# Substitutions in a minibinder against 2-amino-4-hydroxy-6-hydroxymethyldihydropteridine pyrophosphokinase

The target was 2-amino-4-hydroxy-6-hydroxymethyldihydropteridine pyrophosphokinase from Erwiniaceae.

Target sequence: MNRVYLLLGSNLANPLRQISSALEKVASITKSYIVSTSFVYETPPYGPENQPNFFNVAVALDTCLDPQSLLSSTQCIEIEQGRIRQEPRWGARTLDIDMMLFGNITLKTPQLTIPHYDLHNRAFMMIPLLEIAPSICLPNGQRLSVILGTLDHEIINNIRKSHCI

Starting binder sequence: DEELPAEASRRVYRGFRELLEAIDDDEEKTRERRKEYRKKAKEILKSIEDEFSDPRLEPHRRNARQLFERIEDFLER

Folding the sequences together gives this model.
């Protein structure tokens, strides 16, 4: 089995239902099981635009699937959640499932880059990941907590635990 | 056996999903309804802890306890 770290993200007004449904679907991926989840973290809108907050939860998954098979499974979940969320009153609703890490592998194909190509720049990925994996390193040996510490203090402080589940 | 950890994992997230949806659908969340949700959450947690008592499944019992605590905090505002 390989330990995988996923980030589930949603910018919907009601993230509780979207995230809980996504977690059940992730827990049901064949040859896989959820080991832990972070709290839900909230990122305020960036810039002057009036956009909804973005909500992220990190998931530790143990899986026997290879990276491409797991990607296919997470993409199916994204599509299922997107189709259900086409309500005109609420506008467009999205669920993103990003594969942050897959064991200690490095992979770059047209469909998948592991580690996630921008993980080292994204506090909204690193903060929930470090909650469930405080000592984690990238495949190149860099400690993620050290990388997070190089980011602007204001960016880090804008990411907070949400009171939704 | 990998099947037992996978079954426990699915039961945790499926077990709480229906309750979370009921809470989300309830616009009023009266004090009496909040008590009912807490009681149901406790029953779900107890069921998981009793059914999946093997020491190897502690991570899954911990996940269930974590969800229960999050639901309690949410219901208390």
């Amino acid at each position: 089995m390989n330990r995988v770290y996923l980030l589930l993200g949603s910018n919907l007004a009601n993230p509780l239902r979207q995230i809980s449904s996504a977690l059940e679907k992730v827990a049901s991926i064949t040859k896989s099981y959820i080991v832990s989840t972070s709290f839900v973290y909230e990122t305020p809108p960036y810039g002057p635009e009036n956009q909804p907050n973005f909500f992220n939860v990190a998931v530790a998954l143990d899986t026997c699937l290879d990276p491409q098979s797991l990607l296919s499974s997470t993409q199916c979940i994204e599509i299922e959640q997107g189709r259900i969320r086409q309500e005109p009153r609420w506008g467009a609703r999205t669920l993103d499932i990003d594969m942050m890490l897959f064991g200690n592998i490095t992979l770059k194909t047209p469909q998948l880059t592991i580690p996630h190509y921008d993980l080292h720049n994204r506090a909204f990925m690193m903060i929930p990941l470090l909650e469930i994996a405080p000592s984690i390193c990238l495949p190149n040996g860099q400690r993620l907590s050290v990388i997070l510490g190089t980011l602007d203090h204001e960016i880090i402080n804008n990411i907070r635990k949400s009171h939704c589940i | 056996d990998e099947e037992l950890p996978a079954e426990a994992s699915r039961r945790v997230y499926r077990g709480f999903r229906e309750l979370l949806e009921a809470i989300d659908d309830d616009e009023e969340k009266t004090r009496e309804r909040r008590k009912e949700y807490r009681k149901k959450a406790k029953e779900i947690l107890k069921s998981i802890e009793d059914e999946f008592s093997d020491p190897r499944l502690e991570p899954h019992r911990r996940n269930a306890r974590q969800l229960f605590e999050r639901i309690e905090d949410f219901l208390e505002r």

Every structure and binding outcome was a prediction drawn from a modeled interface, not a measurement.

## p.Arg17Glu

Following p.Arg17Glu, the variant was predicted to bind more weakly than the starting design, which remained the current lead. Binder Arg17 had formed a salt bridge with target Glu24, whereas glutamate only grazed target Ser21 and Glu24. The charge reversal probably replaced attraction with repulsion.

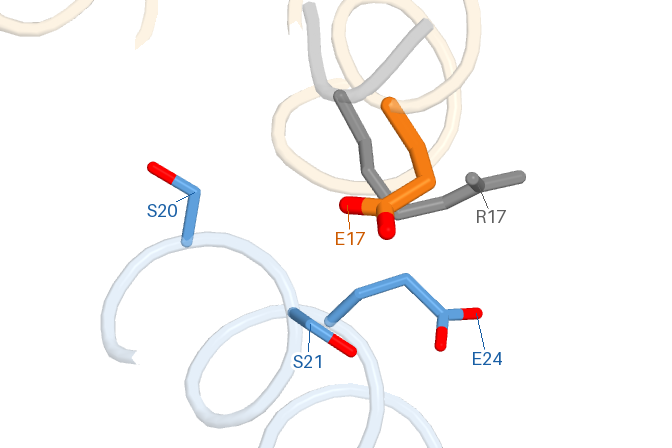
The p.Arg17Glu site, with the old side chain in gray, the new one in orange, and target Ser20, Ser21 and Glu24 in blue. Throughout, dashed lines are the polar contacts of just the one model drawn; the description keeps to bonds found in a majority of the models.

## p.Glu2Ser, p.Arg14Trp and p.Glu21Asp

Introduced into the current lead, p.Glu2Ser, p.Arg14Trp and p.Glu21Asp produced a large loss in predicted binding. Binder Glu2 had rested against target Met1, while binder Arg14 and Glu21 had formed salt bridges with target Glu24 and Arg17, respectively. The variant could not be placed reliably on the target, and no substitution could be blamed individually.

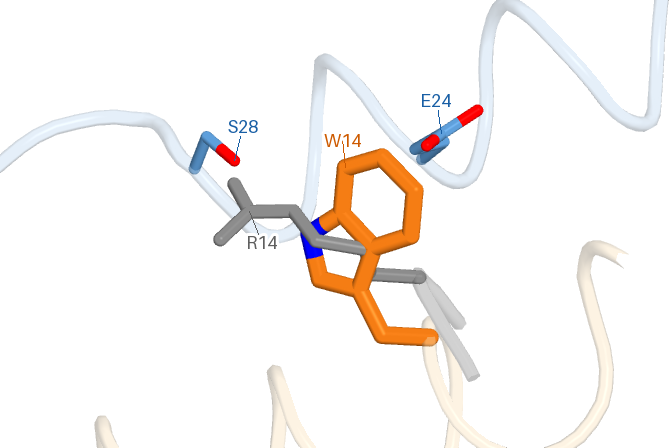
The p.Arg14Trp site with target Glu24 and Ser28.

## p.Arg70Phe

The modeled complex suggested that p.Arg70Phe tightened binding, and this variant became the current lead. In the binder's third helix, phenylalanine retained arginine's contacts with target Phe39 and Ile165 but gave up its hydrogen bond to the target Ser38 backbone. These nonpolar neighbors may have accommodated a phenyl ring better than a guanidinium group.

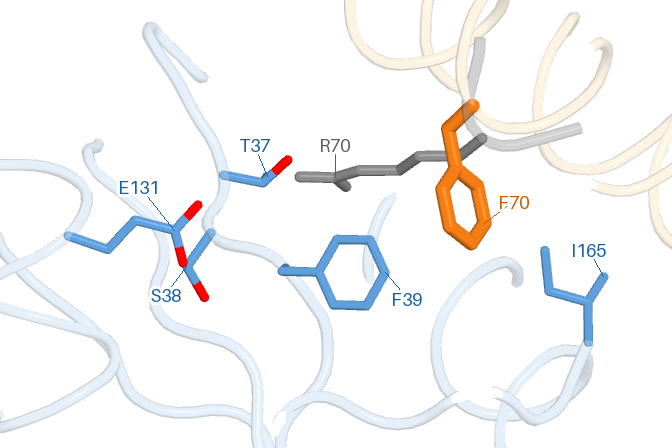
The p.Arg70Phe site with target Ser38, Phe39 and Ile165.

## p.Glu21Gln

After p.Glu21Gln, the binder was predicted to bind far more weakly than the current lead. Binder Glu21 had lain against target Arg17 in a salt bridge, whereas glutamine offered only a hydrogen bond. Because the side chains are similar in size, the negative charge appeared to be what mattered.

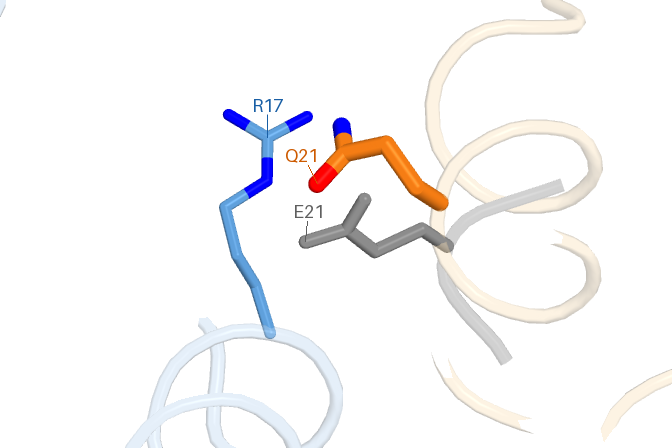
The p.Glu21Gln site with target Arg17.

## p.Arg14Ile

In the current lead, p.Arg14Ile caused a large loss in computed binding. Isoleucine, like arginine, touched target Glu24, although binder Tyr13 lost contact with that residue. Removing a positive charge near this acid may have been costly, but the salt bridge seen in the starting design was already absent from the lead's model, so the contacts explained little.

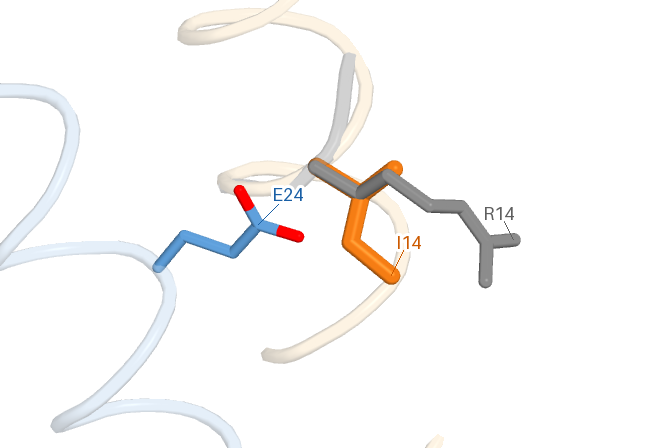
The p.Arg14Ile site with target Glu24.

## p.Arg10Pro, p.Arg17Asn and p.Glu21Ser

Modeling suggested that p.Arg10Pro, p.Arg17Asn and p.Glu21Ser together greatly loosened binding, leaving no dependable bound arrangement. Binder Arg10 had contacted target Ala27 and Ser28, and binder Arg17 and Glu21 had paired with target Glu24 and Arg17, respectively. Proline may have distorted the first helix while the neutral replacements removed salt bridges, but these effects were not separable.

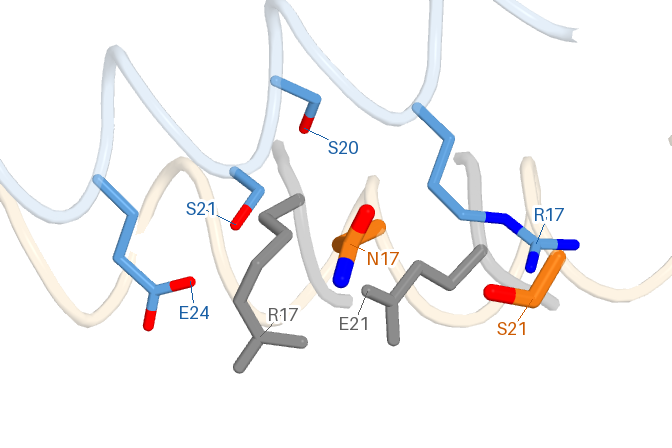
The p.Arg17Asn and p.Glu21Ser sites with target Arg17, Ser20, Ser21 and Glu24.

## p.Asn63Tyr

Following p.Asn63Tyr, the variant was expected to bind far more weakly. Binder Asn63 had sat against Ser36 in a target strand, and with tyrosine the binder's placement became uncertain. The ring was possibly too bulky for the space between that strand and the binder's third helix.

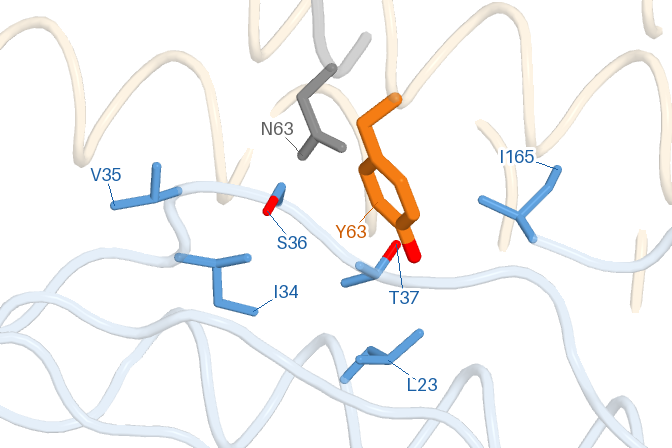
The p.Asn63Tyr site with target Ile34, Val35, Ser36 and Thr37.

## p.Ala6Leu, p.Arg10Asn and p.Phe16Ile

Introduced together, p.Ala6Leu, p.Arg10Asn and p.Phe16Ile produced a large predicted loss in binding. In the current lead, binder Ala6 had skimmed target Ser32 and Tyr33, binder Arg10 had met target Ala27 and Ser28, and binder Phe16 had leaned on target Ser20 and Leu23. Reshaping this helical face may have spoiled its fit, but no trustworthy complex emerged to show how.

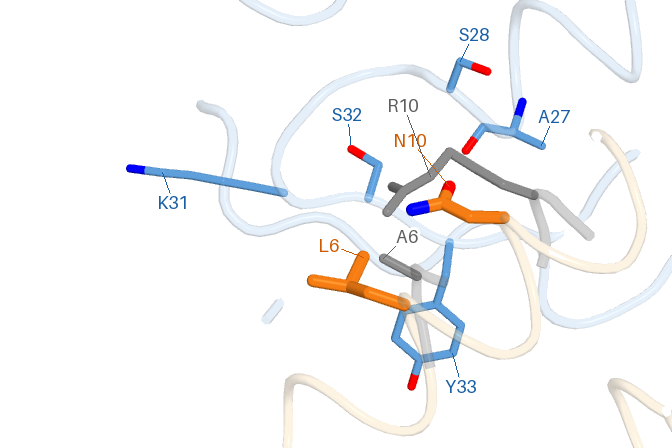
The p.Ala6Leu and p.Arg10Asn sites with target Ala27, Ser28, Ser32 and Tyr33.

## p.Leu20Tyr

The model indicated that p.Leu20Tyr tightened binding, and it joined p.Arg70Phe in the current lead. Binder Leu20 had contacted only target Leu16, whereas tyrosine also reached target Arg17 and Ser20. Binder Arg77 additionally met target Cys164. The broad ring probably covered the target helix more fully than leucine had.

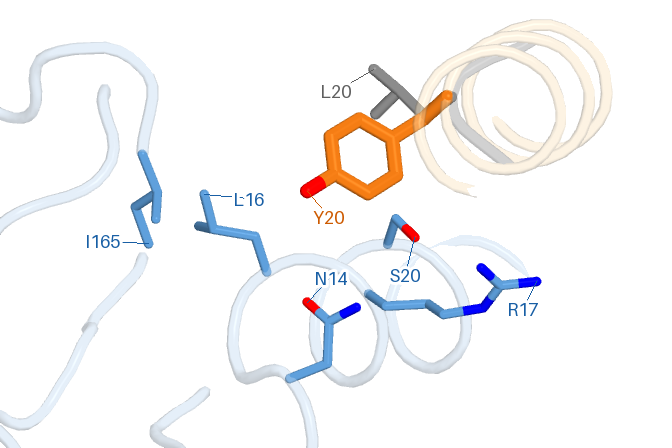
The p.Leu20Tyr site with target Leu16, Arg17 and Ser20.

## p.Glu2Asp, p.Arg17Lys and p.Phe70Lys

With p.Glu2Asp, p.Arg17Lys and p.Phe70Lys, predicted binding was far weaker, and no reliable orientation was found. Binder Glu2 and Phe70 had touched target Met1 and Phe39, respectively, while binder Arg17 had stretched along target Ser20 and Ser21 to pair with Glu24. Conserving charge at binder positions 2 and 17 did not protect this combination, although the source of the loss remained unresolved.

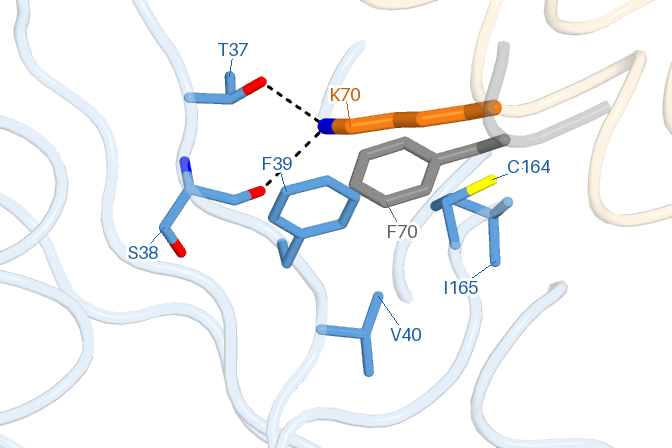
The p.Phe70Lys site with target Phe39, Cys164 and Ile165.

## p.Asp24Ile

Placed in the current lead, p.Asp24Ile sharply reduced predicted binding and left the binder's position in doubt. Binder Asp24 had made a hydrogen bond to target Asn14 and a salt bridge with target Arg17. An isoleucine side chain can form neither, which probably made it a poor match for this polar patch.

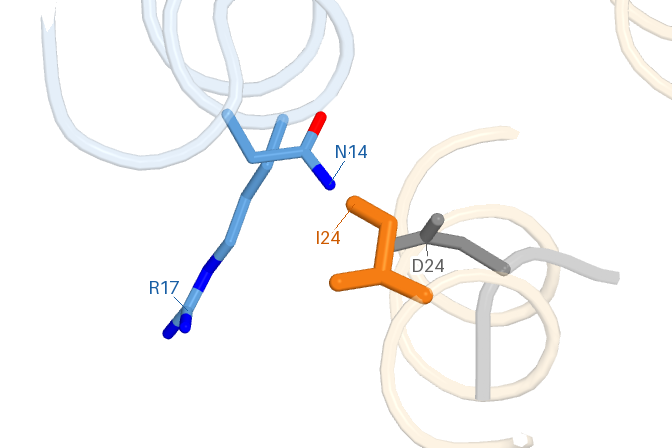
The p.Asp24Ile site with target Asn14 and Arg17.

## p.Phe16Ser

The modeled complex suggested that p.Phe16Ser loosened binding relative to the current lead. Binder Phe16 had rested on target Ser20, which serine scarcely reached. Binder Tyr20 also lost contact with target Arg17, as did binder Asn63 with target Ser36 and Thr37. New contacts with target Cys164 and Ile165 apparently did not compensate for the missing bulk.

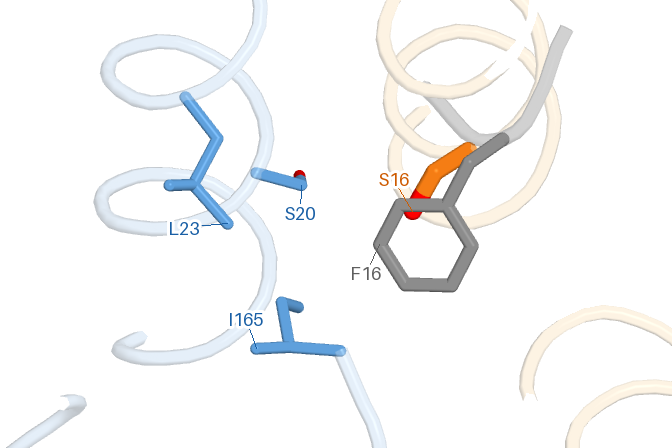
The p.Phe16Ser site with target Ser20, Leu23 and Ile165.

## p.Glu2Tyr

Following p.Glu2Tyr, the variant was predicted to bind more strongly and became the current lead. Near the start of the binder's first helix, glutamate had touched only target Met1. Tyrosine kept that contact and added target Lys31, Tyr33 and Cys64, suggesting that its ring buried more of this partly nonpolar surface.

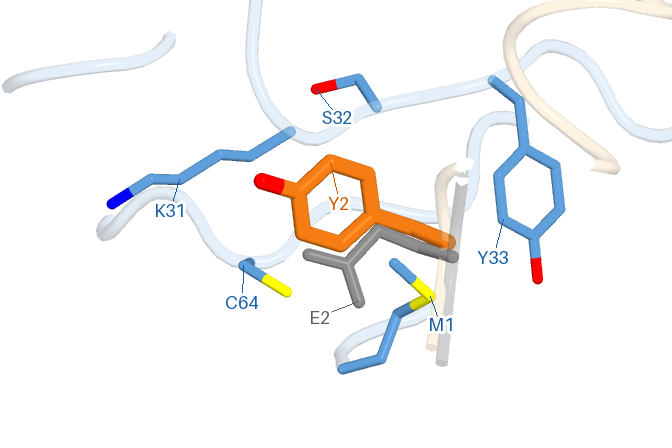
The p.Glu2Tyr site with target Met1, Lys31, Tyr33 and Cys64.

## p.Phe70Lys

Introduced alone into the current lead, p.Phe70Lys produced essentially no net change in predicted binding, and phenylalanine was retained. Both side chains lay against target Ile165, and binder Arg62 gained a hydrogen bond to the target Val35 backbone. Lysine's aliphatic stem may have stood in for the ring, so the earlier gain at this position need not have depended on aromaticity.

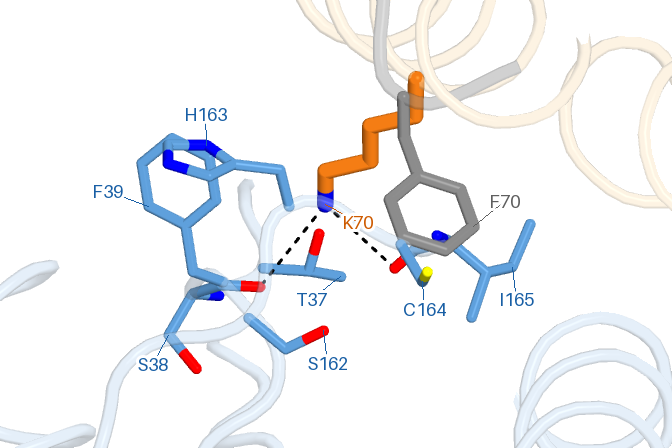
The p.Phe70Lys site with target Phe39, His163, Cys164 and Ile165.

## p.Tyr20Phe, p.Glu21Asp and p.Asp73Glu

Modeling suggested that p.Tyr20Phe, p.Glu21Asp and p.Asp73Glu together tightened binding, and all entered the current lead. Binder Phe20 kept tyrosine's contacts with target Leu16 and Arg17 and also reached Ser20. Binder Asp21 preserved the salt bridge to target Arg17, while binder residue 73 still only brushed target Cys164. Binder Arg62 gained a hydrogen bond to the target Val35 backbone. A closer fit around target Arg17 was plausible, but no substitution could be credited alone.

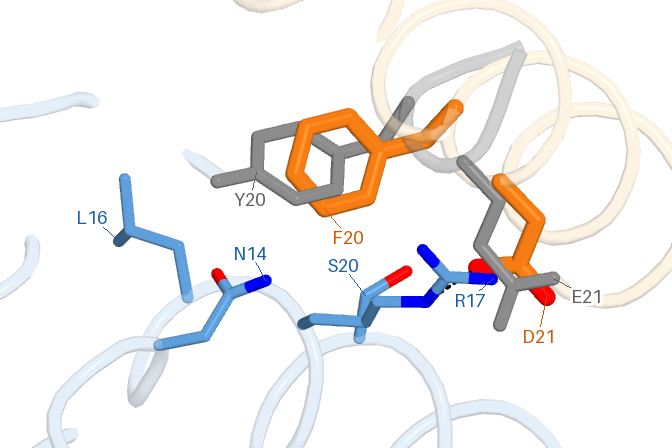
The p.Tyr20Phe and p.Glu21Asp sites with target Leu16, Arg17 and Ser20.

## p.Asp21Gly

After p.Asp21Gly, computed binding was far weaker than in the current lead. Glycine lost the salt bridge and made only marginal contact with target Arg17, and binder Gln66 lost hydrogen bonds to target Thr37 and Ile165. As with glutamine, the missing charge was the likely cause, perhaps compounded here by glycine's tendency to destabilize helices.

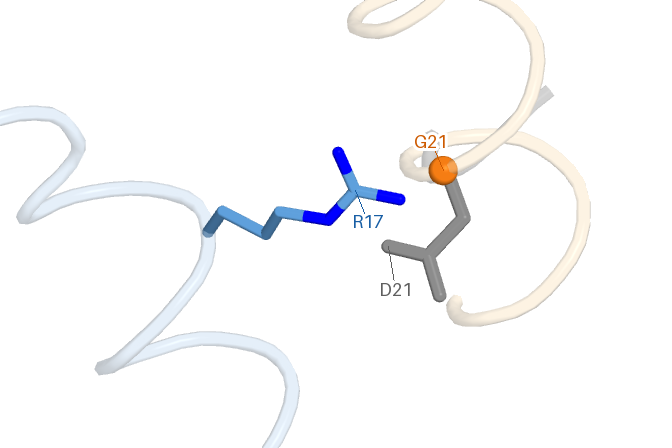
The p.Asp21Gly site with target Arg17.

## p.Tyr2Ile, p.Ser9Leu and p.Asp25Val

Introduced into the current lead, p.Tyr2Ile, p.Ser9Leu and p.Asp25Val produced a large predicted loss in binding, with no credible docked structure. Binder Tyr2 had covered the patch around target Tyr33, binder Ser9 had hydrogen-bonded to the target Ile34 backbone, and binder Asp25 had paired with target Arg17. Reduced coverage, crowding or lost polar interactions could each have contributed.

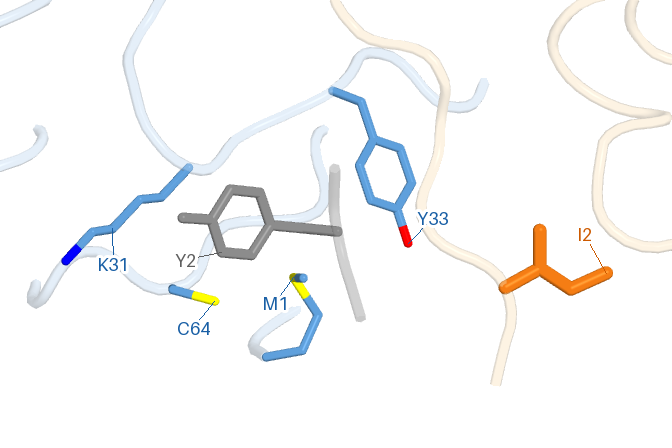
The p.Tyr2Ile site, with the variant superimposed on the earlier design's pose, beside target Met1, Lys31, Tyr33 and Cys64.

## The final design and the target's preferences

The best design overall carried p.Glu2Tyr, p.Leu20Phe, p.Glu21Asp, p.Arg70Phe and p.Asp73Glu. It was predicted to bind far more strongly than the starting design, through a confidently modeled interface.

Final binder sequence: DYELPAEASRRVYRGFRELFDAIDDDEEKTRERRKEYRKKAKEILKSIEDEFSDPRLEPHRRNARQLFEFIEEFLER

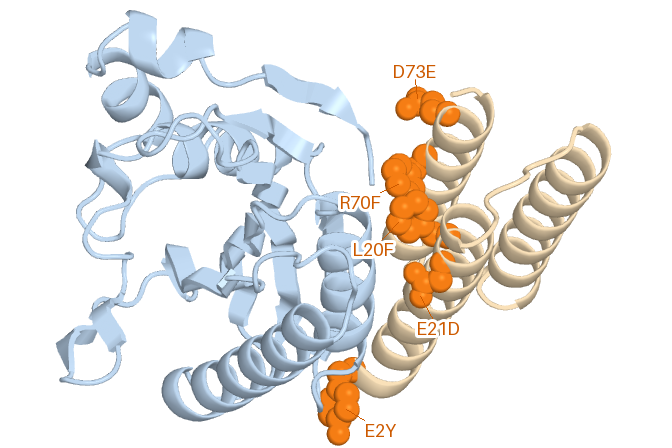
The whole final complex, with the target in pale blue, the binder in pale orange, and side chains differing from the start as orange spheres.

The predictions favored a first helix that complemented the target's charges. Acids at binder positions 21, 24 and 25 surrounded target Arg17, while arginines at binder positions 14 and 17 faced target Glu24. Single substitutions supported each of these except position 25. Aromatic residues were favored alongside them: tyrosine at binder position 2 near target Tyr33, and phenylalanine at binder position 16 and phenylalanine or tyrosine at 20 along the target helix. Binder Ser9 and Tyr13 also contacted the target but were never tested alone.

In the binder's third helix, Arg62, Asn63 and Gln66 offered hydrogen bonds to the target backbone, and position 70 accepted phenylalanine or lysine against target Ile165. The predictions argued against neutralizing or reversing the paired charges, shrinking binder Phe16 to serine, or placing a bulky tyrosine at binder position 63.